Engineer: The target is the Veg protein from Bacillota: MRGKEQLSAIKKDIDEHVGEKVVVKANSGRKKFTVKEGILEKTYPNIFIVRVEGNDNTTRTISYSYSDILTQTVQIIFKPKSVAM

The starting nanobody is: DVQLVESGGGLVQPGGSLRLSCAASGFGDEIDQTGWFRQAPGKEREFIGSIRWGSALFFYAVSEKGRFTISRDNSKNTLYLQMNSLRPEDTAVYYCAAKSRGGNKRRTYWGQGTLVTVSS

Predicted complex (target, then binder):
């Protein structure tokens, strides 16, 4: 499978879930992961934006690339309200 | 023919761990997504989580609190469910399900289930 096709599949799946709750696990180097909970706010051609809430009622946004998903540097986990299968 | 076969269920003490497997065969290039469900006695079937095969993106039920992890082995078309810190309320029949790709022939396939009992 070519990377371009897999990137398109990632973008398509992410586009379908804008507005949903997500958990993002990112490899921060040195054998450690960071975990952030937020809302998938918006997508762009090469990146997507997650809005996370801070401990003091502030919010901020973090951008991730679809390539980070492809290389498994970042894992995004969706928390849908319901799923029919 | 598409087949899903669950294994790894059994009796485990509270606080224990189990790893369930779902061996998929007959899918070829037609898997769209696979996932895990469970049904406790007297309750409705409950979604646990799933993965989209093409994108490798994971989906977990909102009620899931991080004790369960889905993974796969692409080389063997096998889906796993790692269950940690098990509690008696996790007792249920666990089902693997898969949805095929395939336009107007989309179908959902279910395994027979594997029983997990969490008891002292």
């Amino acid at each position: 499978m070519r990377g371009k096709e897999q990137l398109s599949a990632i973008k398509k799946d992410i586009d379908e879930h804008v507005g949903e709750k997500v958990v993002v696990k990112a490899n921060s180097g040195r054998k450690k992961f960071t975990v952030k909970e937020g809302i998938l706010e918006k997508t762009y051609p090469n990146i997507f934006i997650v809005r996370v809430e801070g401990n003091d009622n502030t919010t901020r946004t973090i951008s991730y690339s679809y390539s980070d998903i492809l290389t498994q540097t970042v894992q995004i986990i969706f928390k849908p309200k319901s799923v029919a299968m | 023919d598409v087949q899903l076969v669950e294994s790894g269920g059994g009796l485990v003490q509270p606080g224990g761990s189990l790893r369930l497997s779902c061996a998929a065969s007959g899918f070829g290039d037609e898997i769209d997504q696979t996932g895990w469900f469970r049904q406790a006695p007297g309750k409705e079937r409950e979604f646990i989580g799933s993965i989209r095969w093409g994108s490798a993106l994971f989906f977990y039920a909102v009620s899931e609190k991080g004790r369960f992890t889905i993974s796969r082995d692409n080389s063997k078309n096998t889906l796993y469910l790692q269950m940690n810190s098990l509690r008696p309320e996790d007792t249920a029949v666990y089902y693997c399900a898969a949805k095929s790709r395939g336009g107007n022939k989309r179908r959902t396939y279910w395994g027979q289930g594997t029983l997990v009992t969490v008891s002292s």

Analyst: All structures and binding effects here are computed rather than measured.

Engineer: Numbering each chain sequentially, what does W53→R in the binder's CDR2 do?

Analyst: Predicted affinity falls sharply. W53 has no lasting contact with the target, yet with arginine the binder cannot be placed reliably. Contacts don't explain this; perhaps the tryptophan supports the loop's shape.

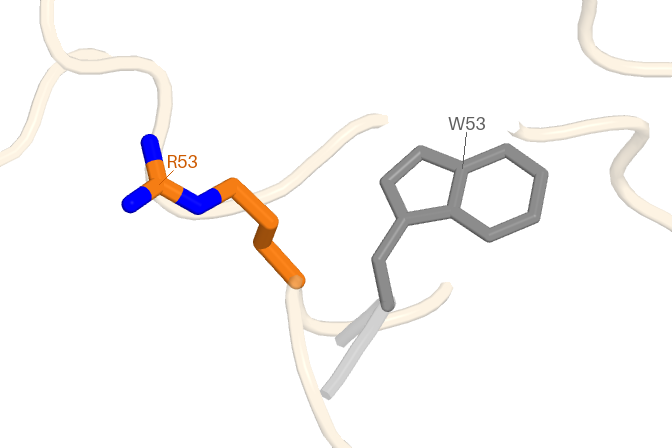
W53→R, with no target residue near enough to draw; close-ups show the old side chain in gray, the new in orange and target residues in blue. Only one of the repeated predictions is pictured each time, with dashes for its possible hydrogen bonds; the discussion ignores those that don't recur across predictions.

Engineer: How about F59→L, also in CDR2?

Analyst: It is predicted to be very damaging. The binder's F59 rests against target H17, F78 and P80, and leucine yields no dependable complex. It keeps the hydrophobic character, so the flat aromatic ring probably matters.

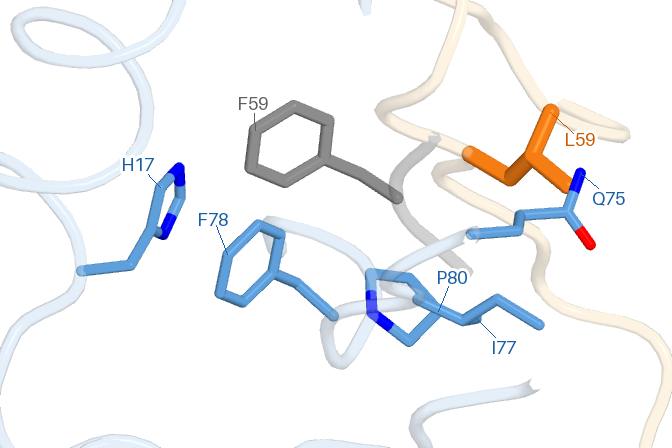
F59→L beside target H17, F78 and P80.

Engineer: And F59→V?

Analyst: Predicted affinity again falls steeply, leaving the binding arrangement uncertain. Valine is shorter and branches near the backbone, so it probably cannot cover the surface that phenylalanine does.

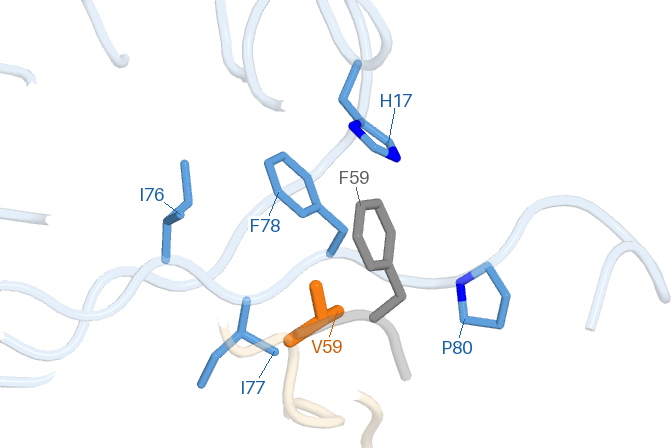
F59→V beside target H17, F78 and P80.

Engineer: What does F59→Y give?

Analyst: Predicted affinity falls, though less than with leucine or valine. No trustworthy complex emerges here either. Keeping the ring seems to limit the harm, while the added hydroxyl may crowd the site or lack a polar partner.

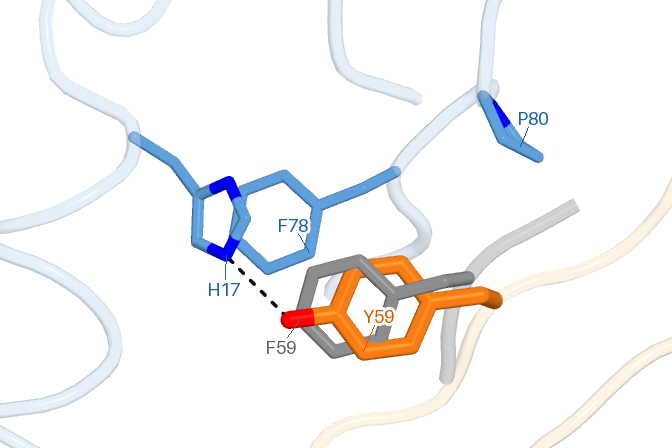
F59→Y with target H17, F78 and P80.

Engineer: In CDR3, what happens with T108→I?

Analyst: That substitution is predicted to be damaging. T108 lies against the target's last residue, M85, whereas the isoleucine variant has no reliable placement. Extra hydrophobicity might seem suited to a methionine, and the contacts don't reveal why it fares worse.

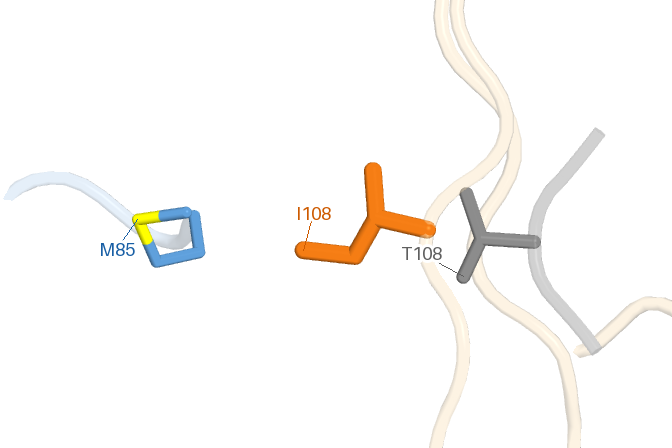
T108→I next to target M85.

Engineer: The next round is A56→Y, in CDR2. How does it fare?

Analyst: Predicted affinity rises greatly, and this becomes the running best. Alanine has no stable contact, while tyrosine lightly brushes target Q6, I69, L70, Q72 and I76.

Its binder neighbours also change. L57 gains packing with target I76, and F58 gains packing with target Q75 and a backbone hydrogen bond to I76. Binder R52 and S55 lose packing with target D13 and A9, respectively. The larger side chain may seat CDR2 so that it pairs further along the target's strand.

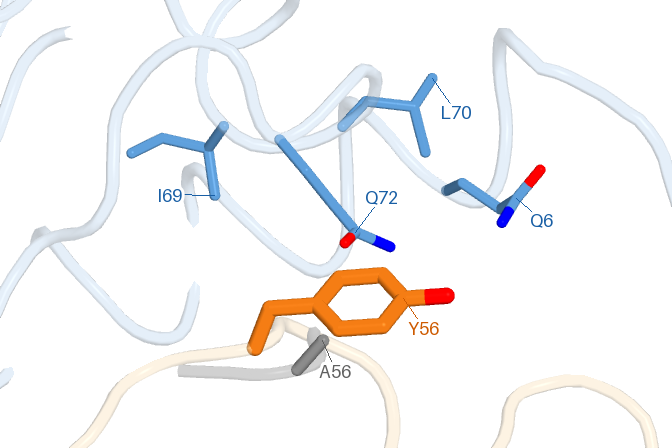
A56→Y among target Q6, I69, L70 and Q72.

Engineer: With Y56 carried forward, what about F58→P in CDR2?

Analyst: Predicted affinity falls a long way. F58 lies against target Q75 and I77, and its backbone hydrogen-bonds to those of I76 and F78. With proline, the complex is no longer well defined. Proline lacks an amide hydrogen and restricts the backbone, which probably disrupts the strand pairing.

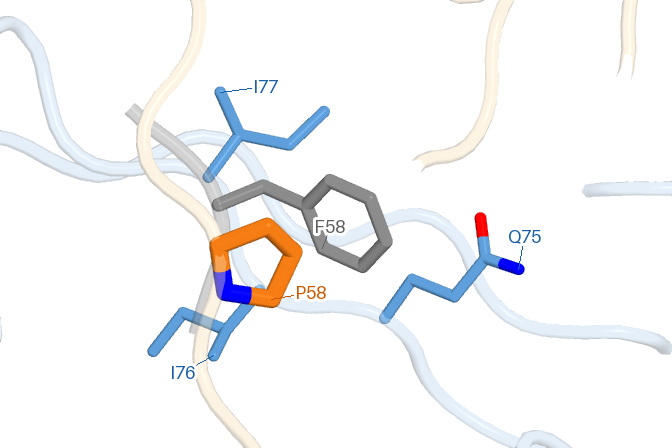
F58→P alongside target Q75, I76 and I77.

Engineer: What is the effect of R52→H in the same loop?

Analyst: It lowers predicted affinity. Arginine forms salt bridges with D13 and E16 on a target helix, while histidine makes only a hydrogen bond to D13. Being shorter and mostly neutral, it likely matches this acidic patch less well.

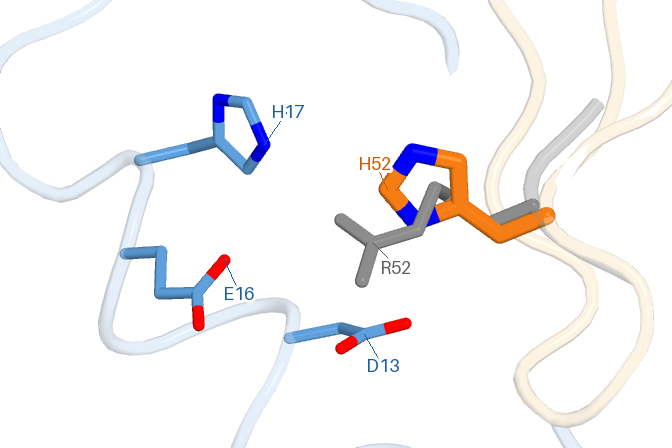
R52→H facing target D13, E16 and H17.

Engineer: And G35→A, in CDR1?

Analyst: The prediction is a large fall in affinity. Both residues only graze target M85, and binder Y56 even gains packing with target L70, so the contacts don't account for it. There may be little room for a methyl group here.

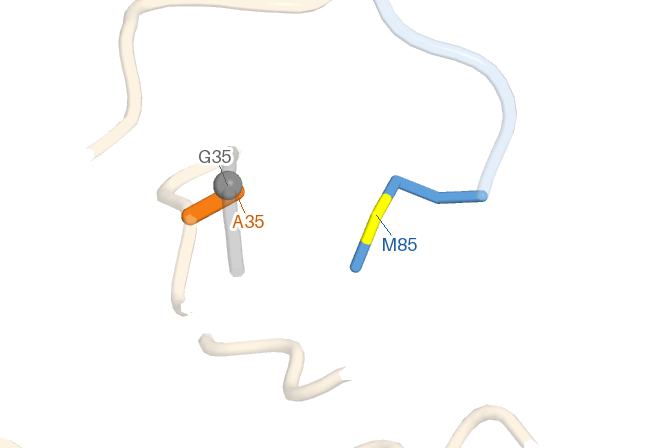
G35→A near target M85.

Engineer: Back in CDR2, how does R52→G do?

Analyst: It is predicted to be severely damaging. Glycine removes the side chain that bridges target D13 and E16, and no convincing bound arrangement remains. Lost charge pairing and a more flexible loop could both contribute.

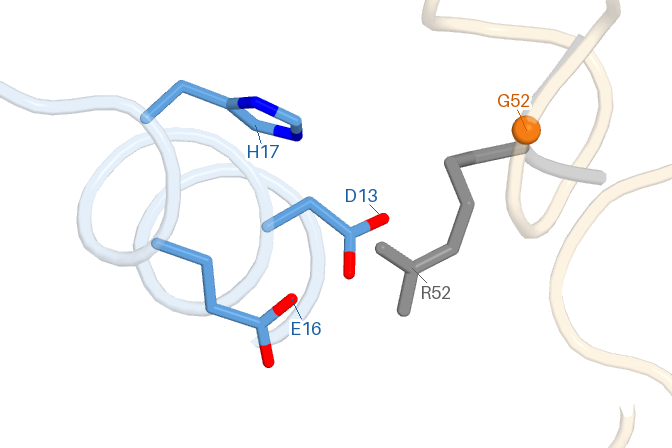
R52→G opposite target D13, E16 and H17.

Engineer: What about L57→Q, further along CDR2?

Analyst: Predicted affinity falls heavily. Leucine nestles between the target's helix, at D13 and I14, and its strand, at I76 and F78. With glutamine, the binder's position is unresolved. A polar amide is probably costly to bury in this largely hydrophobic site.

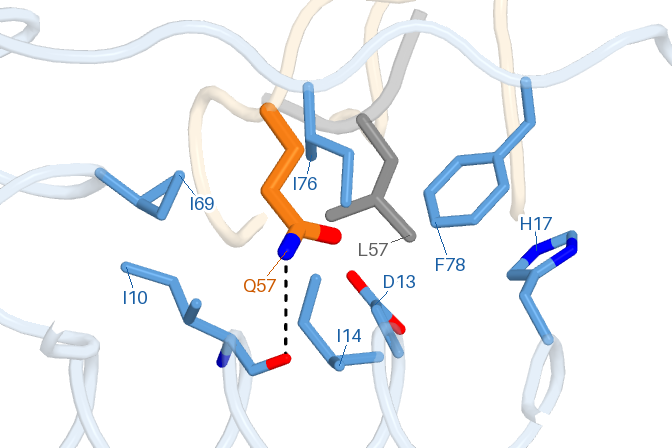
L57→Q among target D13, I14, I76 and F78.

Engineer: What does Q33→Y do in CDR1?

Analyst: It is predicted to be advantageous, and joins Y56 in the running best. Glutamine only skims target M85, whereas tyrosine settles against both A84 and M85. Binder F47 also gains packing with A84, and binder S50 hydrogen-bonds to the A84 backbone and meets M85. The broad ring may help hold the target's tail against the nanobody.

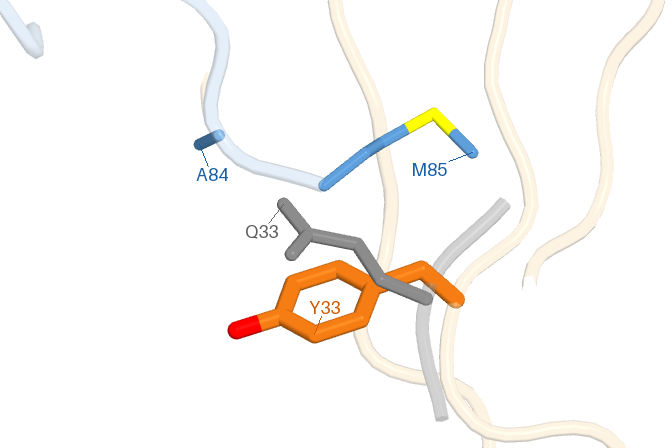
Q33→Y beside target A84 and M85.

Engineer: With both tyrosines in place, what does F58→P do now?

Analyst: Once more, predicted affinity falls sharply. F58 still pairs with the backbone of target I76 and F78 in the running best, and proline again leaves no credible complex. The added tail contacts apparently cannot make up for disturbing the strand.

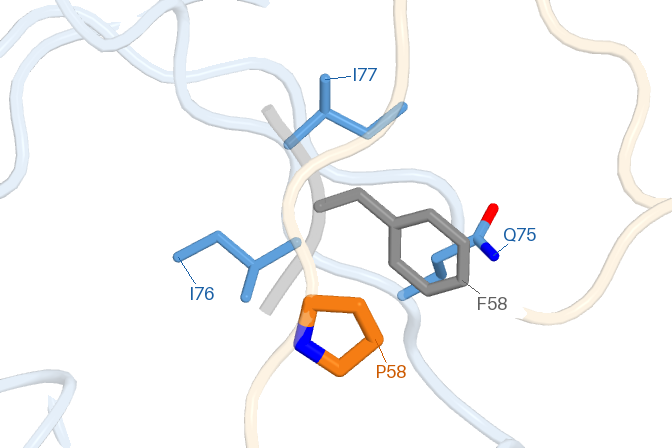
F58→P by target Q75, I76 and I77.

Engineer: How does A97→L in CDR3 compare with the running best?

Analyst: Its predicted affinity is far lower. Alanine sits against target M85, but leucine keeps no consistent target contact. Binder Y33 also loses its packing with target A84 and M85, and binder F47 with A84. The extra bulk seems to displace the tail.

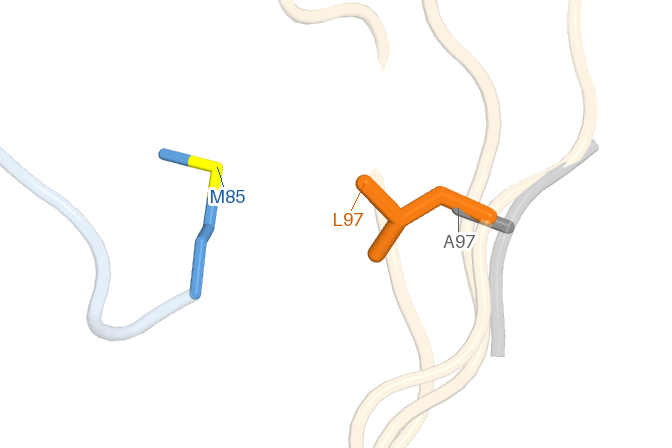
A97→L near target M85.

Engineer: And G35→A, now that Y33 is nearby?

Analyst: It is still predicted to be highly damaging. Glycine's faint contact with target M85 disappears with alanine. Binder T108 picks up M85, but binder Y33 and F47 lose target A84, and binder F37 loses target V83. Both rounds with this substitution suggest a need for glycine's small size or backbone freedom.

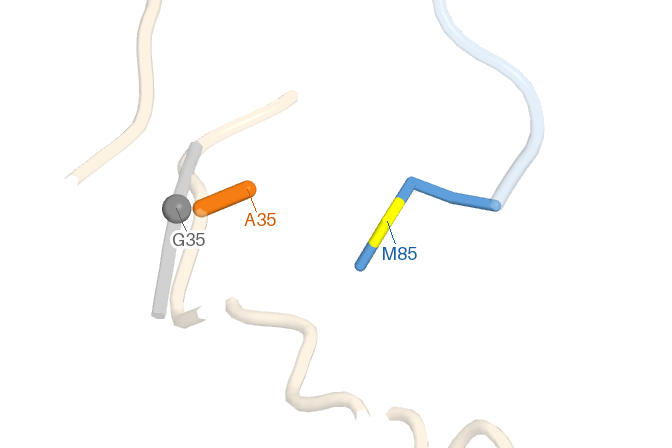
G35→A with target M85.

Engineer: What comes of R52→M in CDR2?

Analyst: A steep fall in predicted affinity. Like arginine in the running best, methionine leans on target D13, but it cannot form the salt bridges to D13 and E16. Binder F47 gains target P80, while Y33, F47 and S50 all lose their hold on target A84. Taken with histidine and glycine, this suggests that a long side chain also needs positive charge here.

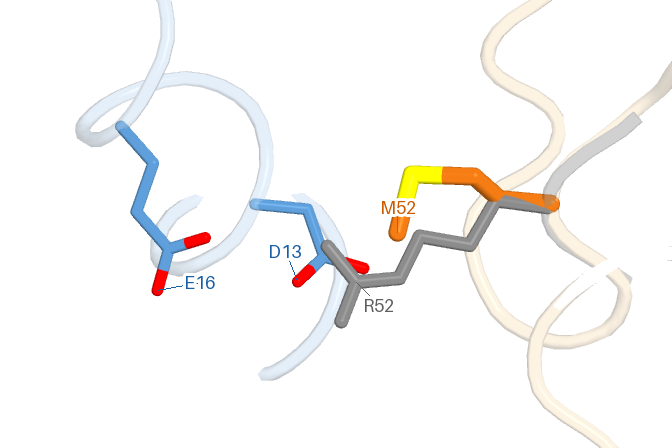
R52→M facing target D13 and E16.

Engineer: How about S55→L in that loop?

Analyst: It is predicted to do substantial damage. Serine touches target I10 and D13 and hydrogen-bonds to D13. Leucine lies against A9 and I10 but gives up that bond. Binder R52 also loses its salt bridge to target E16, and binder L57 its packing with target I76. A small polar residue probably lets the loop sit more closely on the helix.

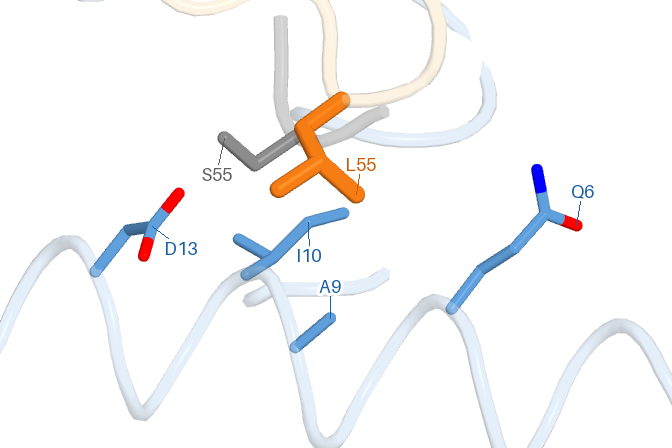
S55→L beside target Q6, A9, I10 and D13.

Engineer: What happens with F58→H?

Analyst: Predicted affinity falls greatly. Histidine keeps the packing with target Q75 and I77 and the backbone bonds to I76 and F78, so local contacts don't explain it. Further away, binder Y33, F47 and S50 lose contact with target A84, while F47 gains target P80. The smaller, more polar ring may cover the strand less effectively.

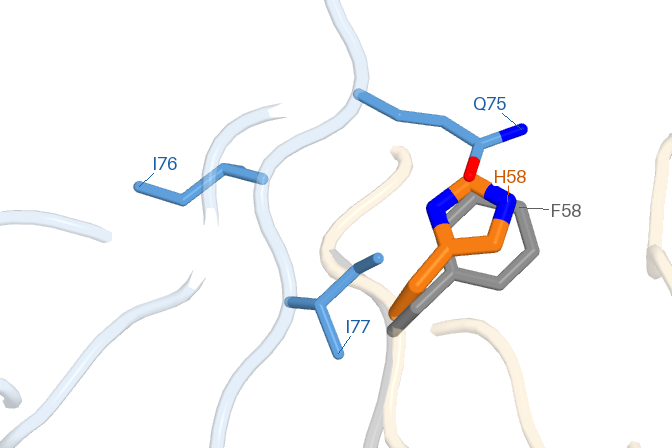
F58→H alongside target Q75, I76 and I77.

Engineer: And F58→K?

Analyst: That too is predicted to be very damaging. Lysine retains the backbone pairing and the contact with target I77, but trades packing against Q75 for a hydrogen bond. Binder Y56 also loses its packing with target Q72. As with histidine, backbone bonds alone seem insufficient without phenylalanine's hydrophobic ring.

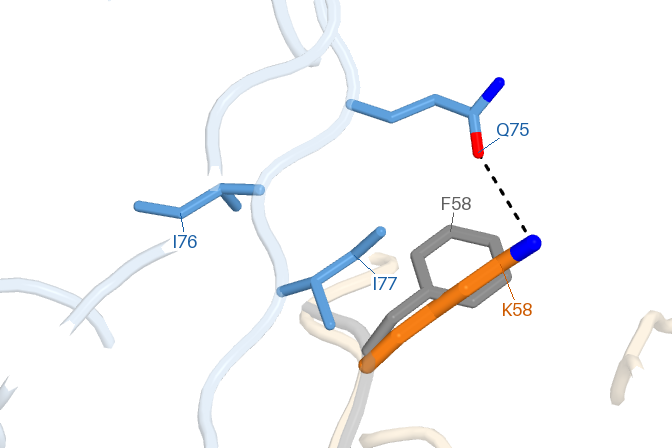
F58→K next to target Q75, I76 and I77.

Engineer: Which design is best overall?

Analyst: The one carrying Q33→Y/A56→Y, with a confidently modelled interface and predicted affinity far above that of the start: DVQLVESGGGLVQPGGSLRLSCAASGFGDEIDYTGWFRQAPGKEREFIGSIRWGSYLFFYAVSEKGRFTISRDNSKNTLYLQMNSLRPEDTAVYYCAAKSRGGNKRRTYWGQGTLVTVSS

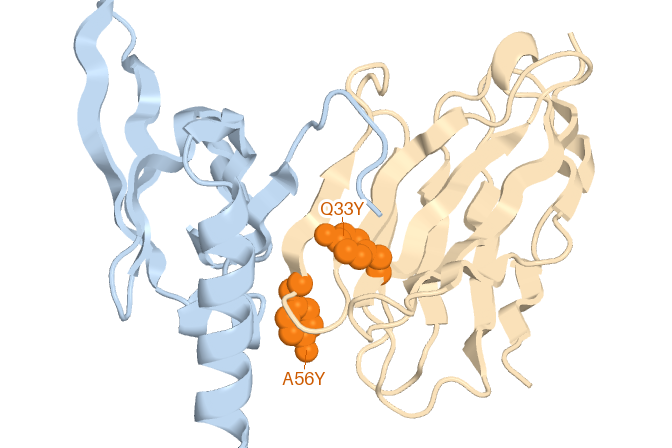
The whole final complex, with the target in pale blue, the binder in pale orange and the Q33→Y/A56→Y side chains as orange spheres.

Engineer: So what does this target want from a binder?

Analyst: The predictions favor a CDR2 that pairs with the target's strand, through backbone bonds from binder F58 and the nearby framework Y60. They prefer phenylalanine at both 58 and 59, and hydrophobic leucine at 57 between the target's helix and strand. Tyrosine at 56 gives the largest predicted gain, possibly by extending that pairing.

At the target's helix, they favor long, positively charged R52 on the binder opposite target D13 and E16, and small, polar S55 for a hydrogen bond to D13.

For the target's tail, V83 to M85, they favor an aromatic residue at binder position 33, with G35 and A97 staying small. Binder F37, F47, S50 and K99 also line this site, though no round tests them.

The changes they disfavor are proline in the paired strand, polar replacements at binder positions 57 to 59, loss of the ring at 59 or the charge at 52, and added bulk at 35, 55 or 97. They also prefer W53 to arginine and T108 to isoleucine, for reasons the contacts leave open.